# Side-chain changes in a nanobody designed against a fucolectin-1-like protein

## The starting design and its pose

The starting design was a 126-residue nanobody (VHH), modelled against a site made largely of β-strands on a fucolectin-1-like protein from Cyprinoidei. All structures and changes in binding described here were computed, and none was measured.

Target sequence, possibly one domain of the protein: MEHSPWWRVDLMGVYSINKVTIANRKCCGKLISGAQIRIGNSLHSNGNNNQLAATIWSIPNGGTETYEFKPIKGRYVNIVLPGKRRILSMCEVEVYGGE

Starting binder sequence: QVQLQESGGGLVQAGGSLRLSCAASGSTSNIKVMGWYRQAPGKEREFVAGIFSPTFTNYADSVKGRFTISRDNAKNTVYLQMNSLKPEDTAVYYCAVEVSKELGIKFRDEEDYNYWGQGTQVTVSS

This is the structural model for those sequences.
Amino acid sequence: MEHSPWWRVDLMGVYSINKVTIANRKCCGKLISGAQIRIGNSLHSNGNNNQLAATIWSIPNGGTETYEFKPIKGRYVNIVLPGKRRILSMCEVEVYGGE
Amino acid sequence: QVQLQESGGGLVQAGGSLRLSCAASGSTSNIKVMGWYRQAPGKEREFVAGIFSPTFTNYADSVKGRFTISRDNAKNTVYLQMNSLKPEDTAVYYCAVEVSKELGIKFRDEEDYNYWGQGTQVTVSS
């Protein structure tokens, strides 16, 4: 259990990101619910203060949810679950956009 | 065109380790995802691991915690460190890459990998 656990993808370059898909292959859906998708170029606060792209809601087992948003330029895509005594269980993540 | 050459396979006892390497050559610009598949005799080829960047990787459940994928972009080479090997890991291991200019990063769709190596045999004896 952690305070505001998080996970970060480094895209190794700046892209215009407009869609993220989360797939729950292993019961991650309840533990990722309420997590924020943050996209940007800053590593200040581990990247967890970059622009909010979407908030994840519960995903049933075997389910997939796609979050589309106005394009955000970023190198880093963070998934952060705010709060005390949290567990972030990682679903499978897909990232879409352009250059 | 991209050519892939695997190396590092062989015979190892259960509990042992092997490191597979796969070097890409040819038209290697725009290699997006690099990955490993395996095929045991009489079975369908299955996903093992994929990598986009050091922090963006994916593993089959059967290898998670035992195998580590990495890549060296300067050498256009992907690696698979295989620890705590089991007889069930016996298979031909195939290197595969996705070449694309578009950002659409996913790992498990076999159809997205447009170039494949010839395979290297890994045999784990009990």

Numbering is sequential along each chain and follows no antibody scheme. In the binder's CDR2 loop, Phe52 rested against target Leu11, Ser53 and Thr55 hydrogen-bonded to the backbone of target Asp10, and Phe56 covered a hydrophobic patch. In CDR3, Leu103 and Ile105 made backbone-to-backbone hydrogen bonds with target Gly97 and Val95, respectively. Binder Lys106 and Arg108 faced the acidic target residues Glu94 and Glu92.

## CDR1 and the polar contacts

Relative to the starting design, Asn30Tyr left predicted binding about the same. Neither side chain at this CDR1 position kept a steady contact with the target, which probably explains the indifference. The starting design remained the incumbent, the best design so far and the parent of the next variant.

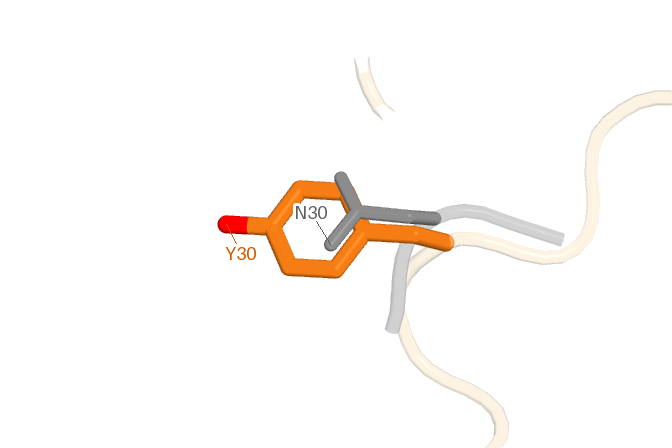
Asn30Tyr, with the old side chain gray and the new one orange; target residues, blue in close-ups, are too distant to be drawn here. In every panel, a dashed line is a polar contact in that particular model; a bond that most other predictions lack is treated as absent in the text.

With Thr55Lys/Arg108Tyr, predicted binding suffered severely. Binder Thr55 had bonded to the backbone of target Asp10, while Arg108 had formed a salt bridge with target Glu92 and lain against target Arg25. The variant could not be placed reliably and was dropped. Losing either the small hydroxyl side chain or the charge pair could have been responsible.

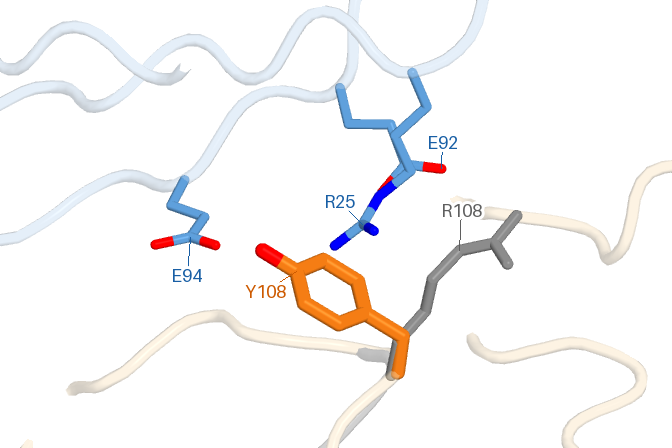
Arg108Tyr, with the variant laid onto the earlier design's pose, near target Arg25, Glu92 and Glu94.

Introduced into the incumbent, Ser53Lys was a large setback for modelled binding. The serine had bonded to the backbone of target Asp10 and touched target Met12, whereas the variant had no dependable position on the target. A long, charged side chain probably could not reproduce so short-range a bond.

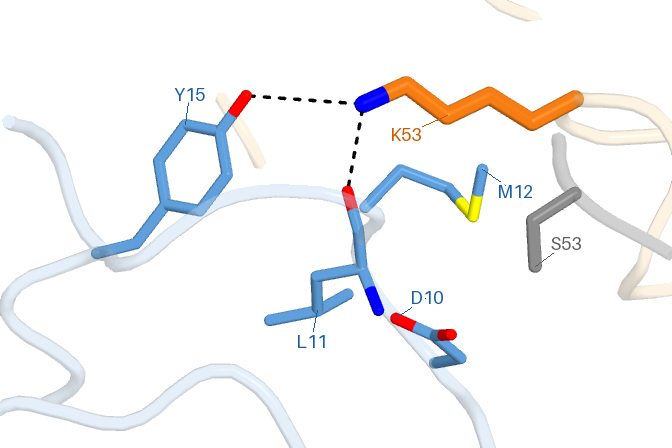
Ser53Lys beside target Asp10, Leu11, Met12 and Tyr15.

For Lys106Leu, the predicted direction of binding was sharply downward. The lysine had lain against target Glu94, and the leucine's contacts could not be established. Although no salt bridge had been evident, a flexible, positive side chain plausibly suited this acidic neighbour better than a branched hydrocarbon.

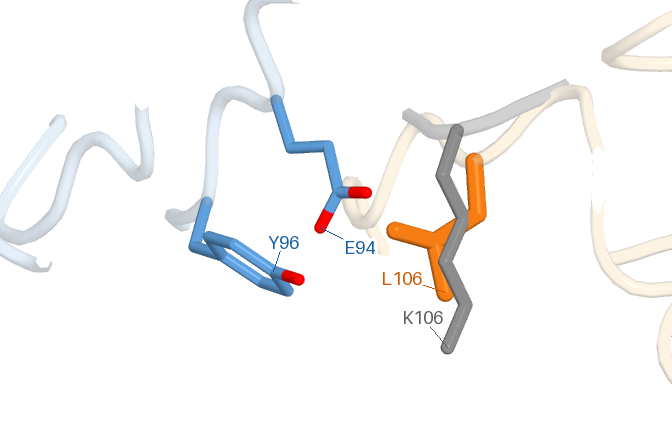
Lys106Leu beside target Glu94 and Tyr96.

## The hydrophobic surface around target Leu11

Phe52Ala/Phe56Tyr amounted to a large loss of predicted binding. Binder Phe52 had contacted target Leu11, and Phe56 had covered target Trp7, Val9, Val93 and Val95. With one ring removed and a hydroxyl added to the other, the binder's placement became uncertain. This variant alone could not separate the two effects.

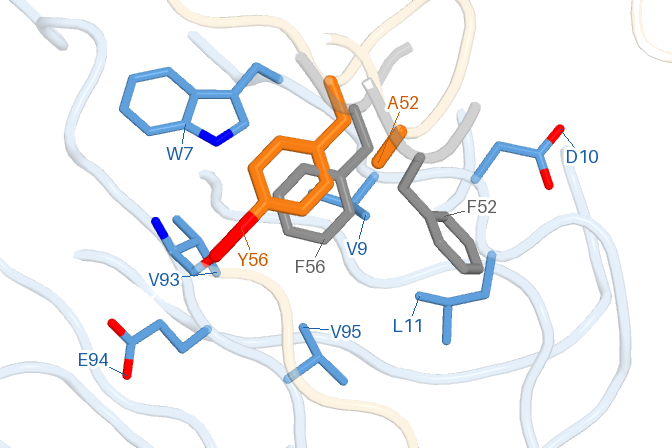
Phe52Ala/Phe56Tyr among target residues including Trp7, Val9, Leu11, Val93 and Val95.

The computed effect of Phe52Ser/Leu103Ser on affinity was strongly detrimental. Binder Phe52 had met target Leu11, and Leu103 had rested on target Tyr15 and Gly97. No trustworthy complex emerged with the serines. Two small polar residues probably left this nonpolar surface poorly covered, though the share of each was unknown.

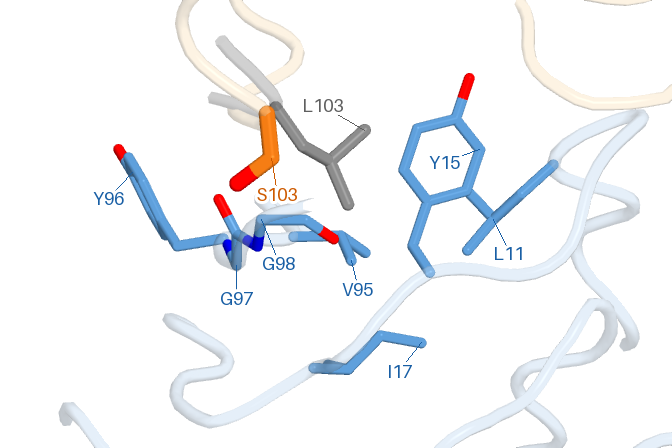
Leu103Ser, with the variant laid onto the earlier design's pose, near target Leu11, Tyr15, Val95 and Gly97.

Relative to the incumbent, Phe56Tyr alone left predicted binding essentially unchanged. The tyrosine kept the contacts with target Val9, Val93 and Val95, lost Trp7, and gained a hydrogen bond to the Val93 backbone. Elsewhere, binder Leu103 reached target Leu11 and Val95, binder Lys106 reached target Tyr96, and binder Arg108 lost its close packing with target Glu92. The change was not kept, but its neutrality pointed to Phe52Ala as the likely source of harm in Phe52Ala/Phe56Tyr.

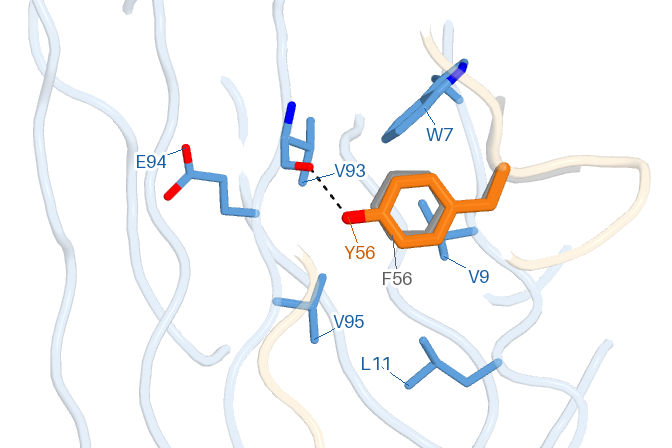
Phe56Tyr near target Trp7, Val9, Val93 and Val95.

In the case of Phe56Pro, modelled binding suffered. The ring that had spanned target Trp7 and the three valines was gone, and the new arrangement was uncertain. Proline offers less nonpolar surface and constrains the backbone, either of which could have contributed.

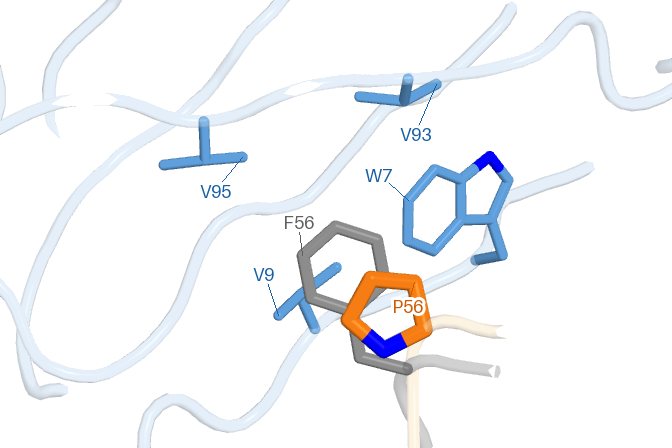
Phe56Pro facing target Trp7, Val9, Val93 and Val95.

Introduced into the incumbent, Phe52Trp improved predicted binding. Phenylalanine had touched only target Leu11. Tryptophan kept that contact, extended to target Tyr15 and hydrogen-bonded to the Leu11 backbone. The indole's larger face and NH donor plausibly accounted for the gain, and this variant became the incumbent.

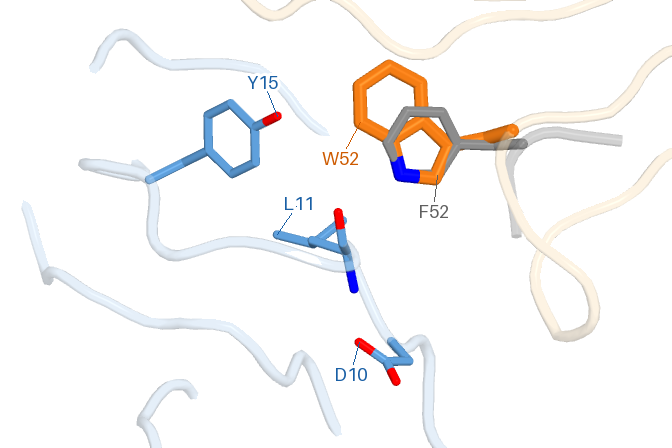
Phe52Trp beside target Asp10, Leu11 and Tyr15.

## The target's acidic residues and their neighbours

For Lys106Phe, computed binding moved steeply downward. Lysine had contacted target Glu94, but the phenylalanine variant found no well-defined fit. As with leucine, an uncharged, hydrophobic side chain appeared to be a poor partner for the carboxylate.

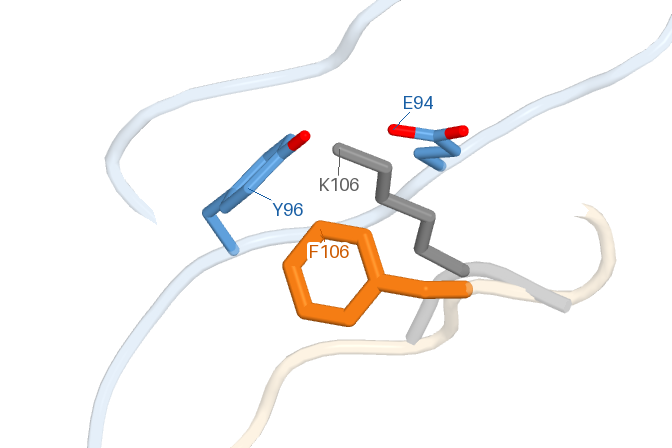
Lys106Phe beside target Glu94 and Tyr96.

Arg108Ile represented a large loss for predicted binding. Arginine had formed a salt bridge with target Glu92 while lying against the like-charged target Arg25, and the shorter isoleucine only grazed both. The arginine's reach and salt bridge apparently outweighed any repulsion from Arg25.

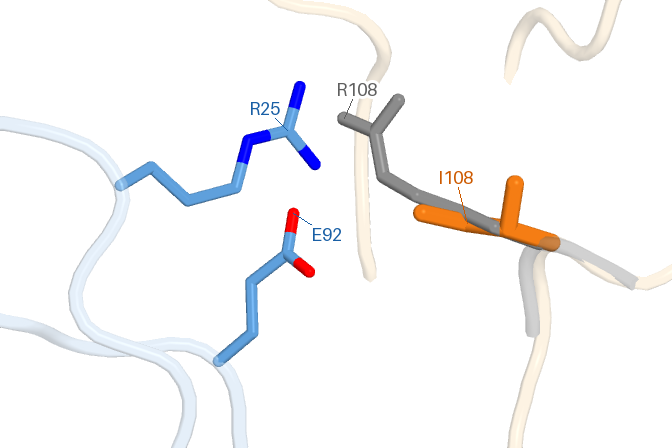
Arg108Ile near target Arg25 and Glu92.

The expected effect of Ser53Phe on affinity was highly detrimental. The change removed the hydroxyl from a residue that had bonded to the target Asp10 backbone and touched Met12, and no reliable placement resulted. Since a charged and an aromatic replacement both fared badly, the position probably required small size, a hydroxyl, or both.

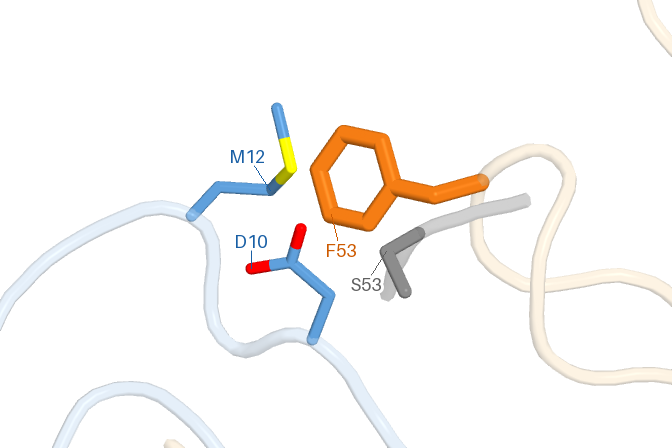
Ser53Phe beside target Asp10 and Met12.

## Along the target strand that pairs with CDR3

Relative to the incumbent, Gly104Arg improved predicted binding. Glycine had made only glancing contact with target Val95 and Tyr96, whereas arginine lay against Tyr96. Its long chain and flat, positive guanidinium group suit aromatic rings, so it probably made use of surface that glycine had left uncovered. The new incumbent carried Phe52Trp/Gly104Arg.

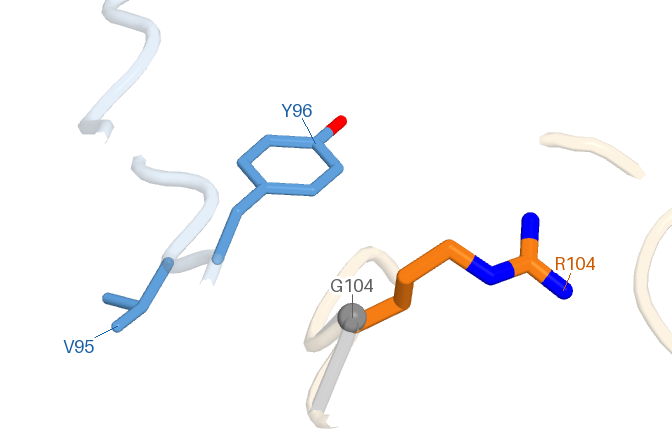
Gly104Arg beside target Val95 and Tyr96.

With Ile105Val/Lys106Pro, modelled binding suffered heavily. Binder Ile105 had both touched target Val95 and bonded to its backbone, and Lys106 had met target Glu94. The variant's contacts could not be assigned with confidence. One change trimmed a single carbon, while the other removed a charge and stiffened the backbone.

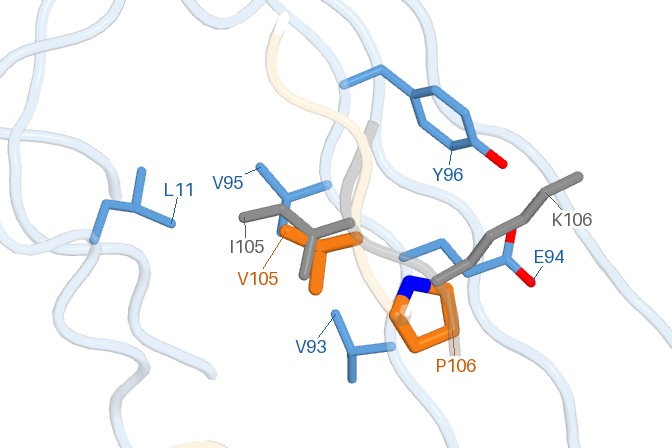
Ile105Val/Lys106Pro near target Leu11, Val93, Glu94, Val95 and Tyr96.

Introduced alone, Lys106Pro was a major setback for predicted binding, sufficient to account for the preceding result. Again no dependable complex formed in the model. Proline may have distorted the adjacent backbone pairing, but it also shared with leucine and phenylalanine the loss of positive charge beside target Glu94.

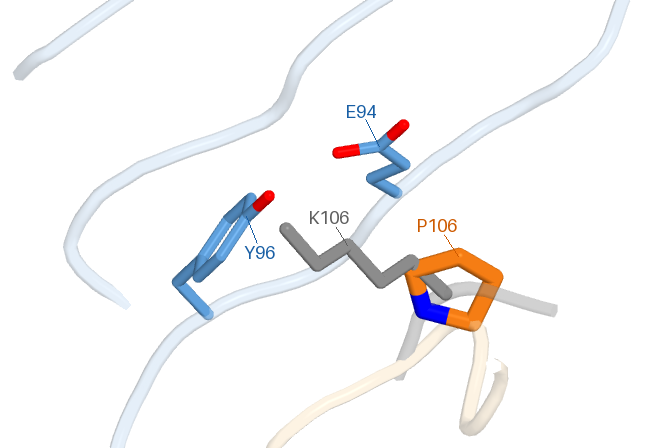
Lys106Pro beside target Glu94 and Tyr96.

## The nonpolar contacts of CDR2 and CDR3

For Trp52Leu/Ile105Val, the predicted direction of binding was upward. Binder Leu52 still touched target Leu11 but gave up the backbone hydrogen bond and the Tyr15 contact. Binder Val105 kept its backbone bond with target Val95 but no longer packed against it. Meanwhile, binder Lys32 in CDR1 traded a salt bridge with target Glu99 for contact with Tyr15, and binder Leu103 shifted its packing from target Gly97 to Leu11.

These contacts did not clearly explain the gain, and neither change could be credited separately. The indole's hydrogen bond was evidently dispensable in this setting. Both changes joined Arg104 in the new incumbent.

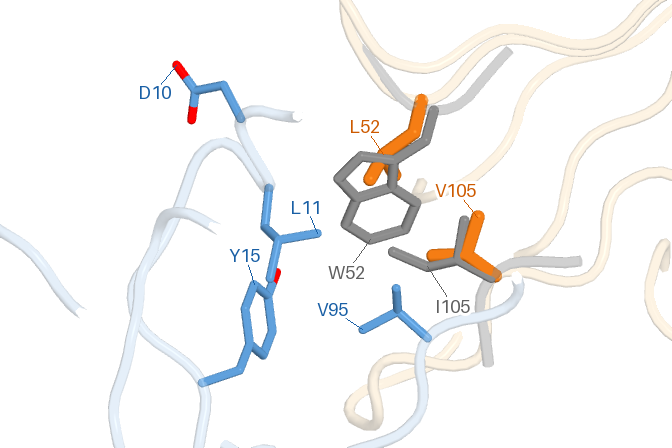
Trp52Leu/Ile105Val near target Asp10, Leu11, Tyr15 and Val95.

Phe56Val amounted to a large loss of computed binding. In the incumbent, the ring contacted target Val9, Leu11, Val93 and Val95, of which valine reached only Val9. Binder Thr55 also lost its bond to the target Asp10 backbone, although binder Val105 gained packing against target Val95. Taken with the tyrosine and proline variants, this suggested that the patch needed the breadth of an aromatic ring.

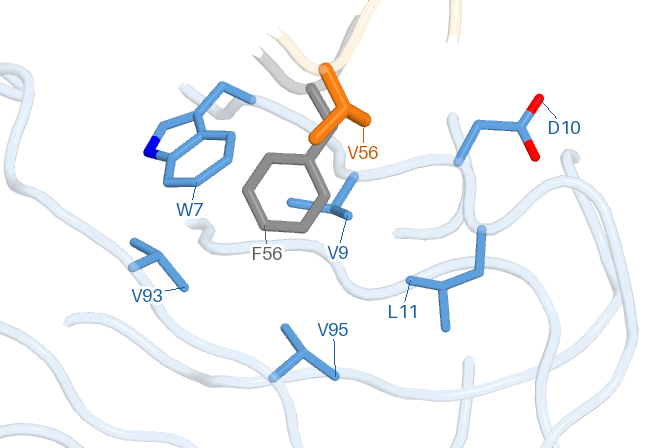
Phe56Val near target Val9, Asp10, Leu11, Val93 and Val95.

The predicted effect of Leu103Trp on affinity was strongly detrimental. Leucine had nestled against target Leu11 and Tyr15 while its backbone bonded to target Gly97. The tryptophan variant could not be positioned with any certainty, perhaps because the indole was too bulky to fit while preserving that bond.

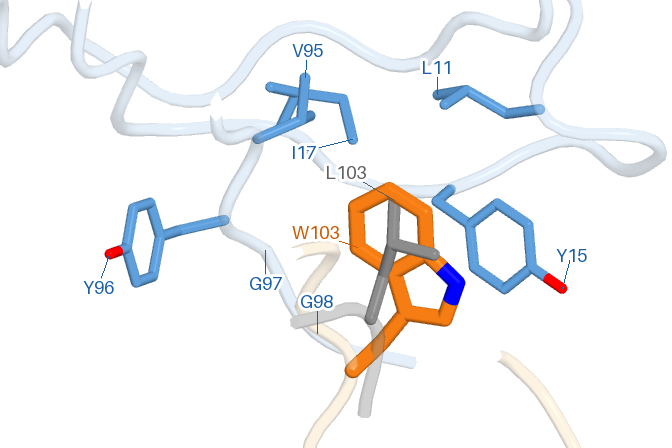
Leu103Trp near target Leu11, Tyr15, Ile17 and Gly97.

Relative to the incumbent, Leu103Ser caused predicted binding to deteriorate greatly. Serine offered little to replace leucine's nonpolar contact with target Leu11 and Tyr15, and the binder's placement was unresolved. With both a larger and a smaller, polar residue disfavoured, the site appeared to suit a medium-sized hydrophobic side chain. The incumbent was retained.

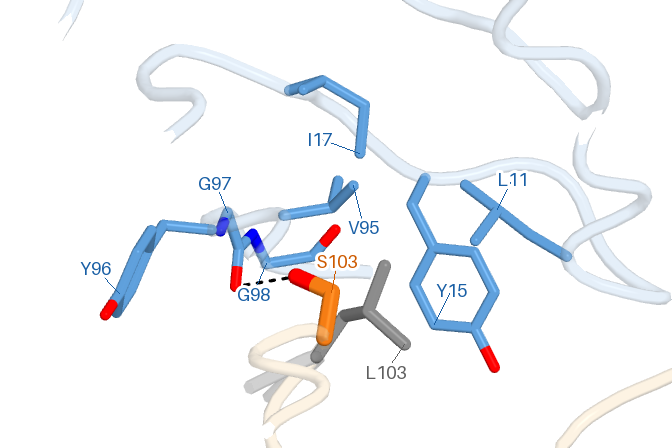
Leu103Ser near target Leu11, Tyr15, Ile17 and Gly97.

## The interface as a whole

The best design overall carried Phe52Leu/Gly104Arg/Ile105Val relative to the start. Its predicted binding was far better than that of the starting design, and its interface was modelled with moderate confidence.

Final binder sequence: QVQLQESGGGLVQAGGSLRLSCAASGSTSNIKVMGWYRQAPGKEREFVAGILSPTFTNYADSVKGRFTISRDNAKNTVYLQMNSLKPEDTAVYYCAVEVSKELRVKFRDEEDYNYWGQGTQVTVSS

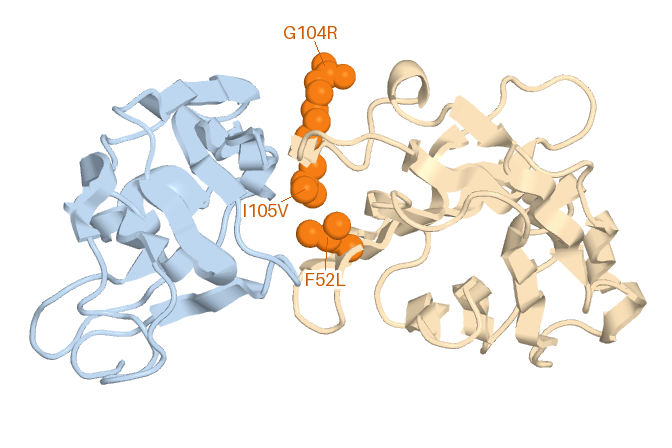
The final complex, with the target pale blue, the binder pale orange and the side chains changed by Phe52Leu/Gly104Arg/Ile105Val as orange spheres.

The predictions favoured a binder that covered the target's hydrophobic surface and hydrogen-bonded to the backbone on either side. In CDR2, this meant an aromatic ring at 56 over target Val9, Val93 and Val95, and a substantial hydrophobic residue at 52 against target Leu11, either tryptophan or, alongside Val105, leucine. Binder Ser53 and Thr55 held the target Asp10 backbone, although Thr55 was never changed alone. Binder Lys32 touched target Tyr15 and binder Asn58 hydrogen-bonded to target Glu92, but neither position was varied.

In CDR3, the predictions favoured leucine at 103 against target Leu11 and Tyr15, with backbone bonds from 103 and 105 to target Gly97 and Val95. They also favoured long, positive side chains along that strand: Arg104 on target Tyr96, Lys106 beside target Glu94, and Arg108 paired with target Glu92. They argued against bulky residues at 53, small residues at 52 or 56, tryptophan or serine at 103, and nonpolar replacements for the charges at 106 and 108.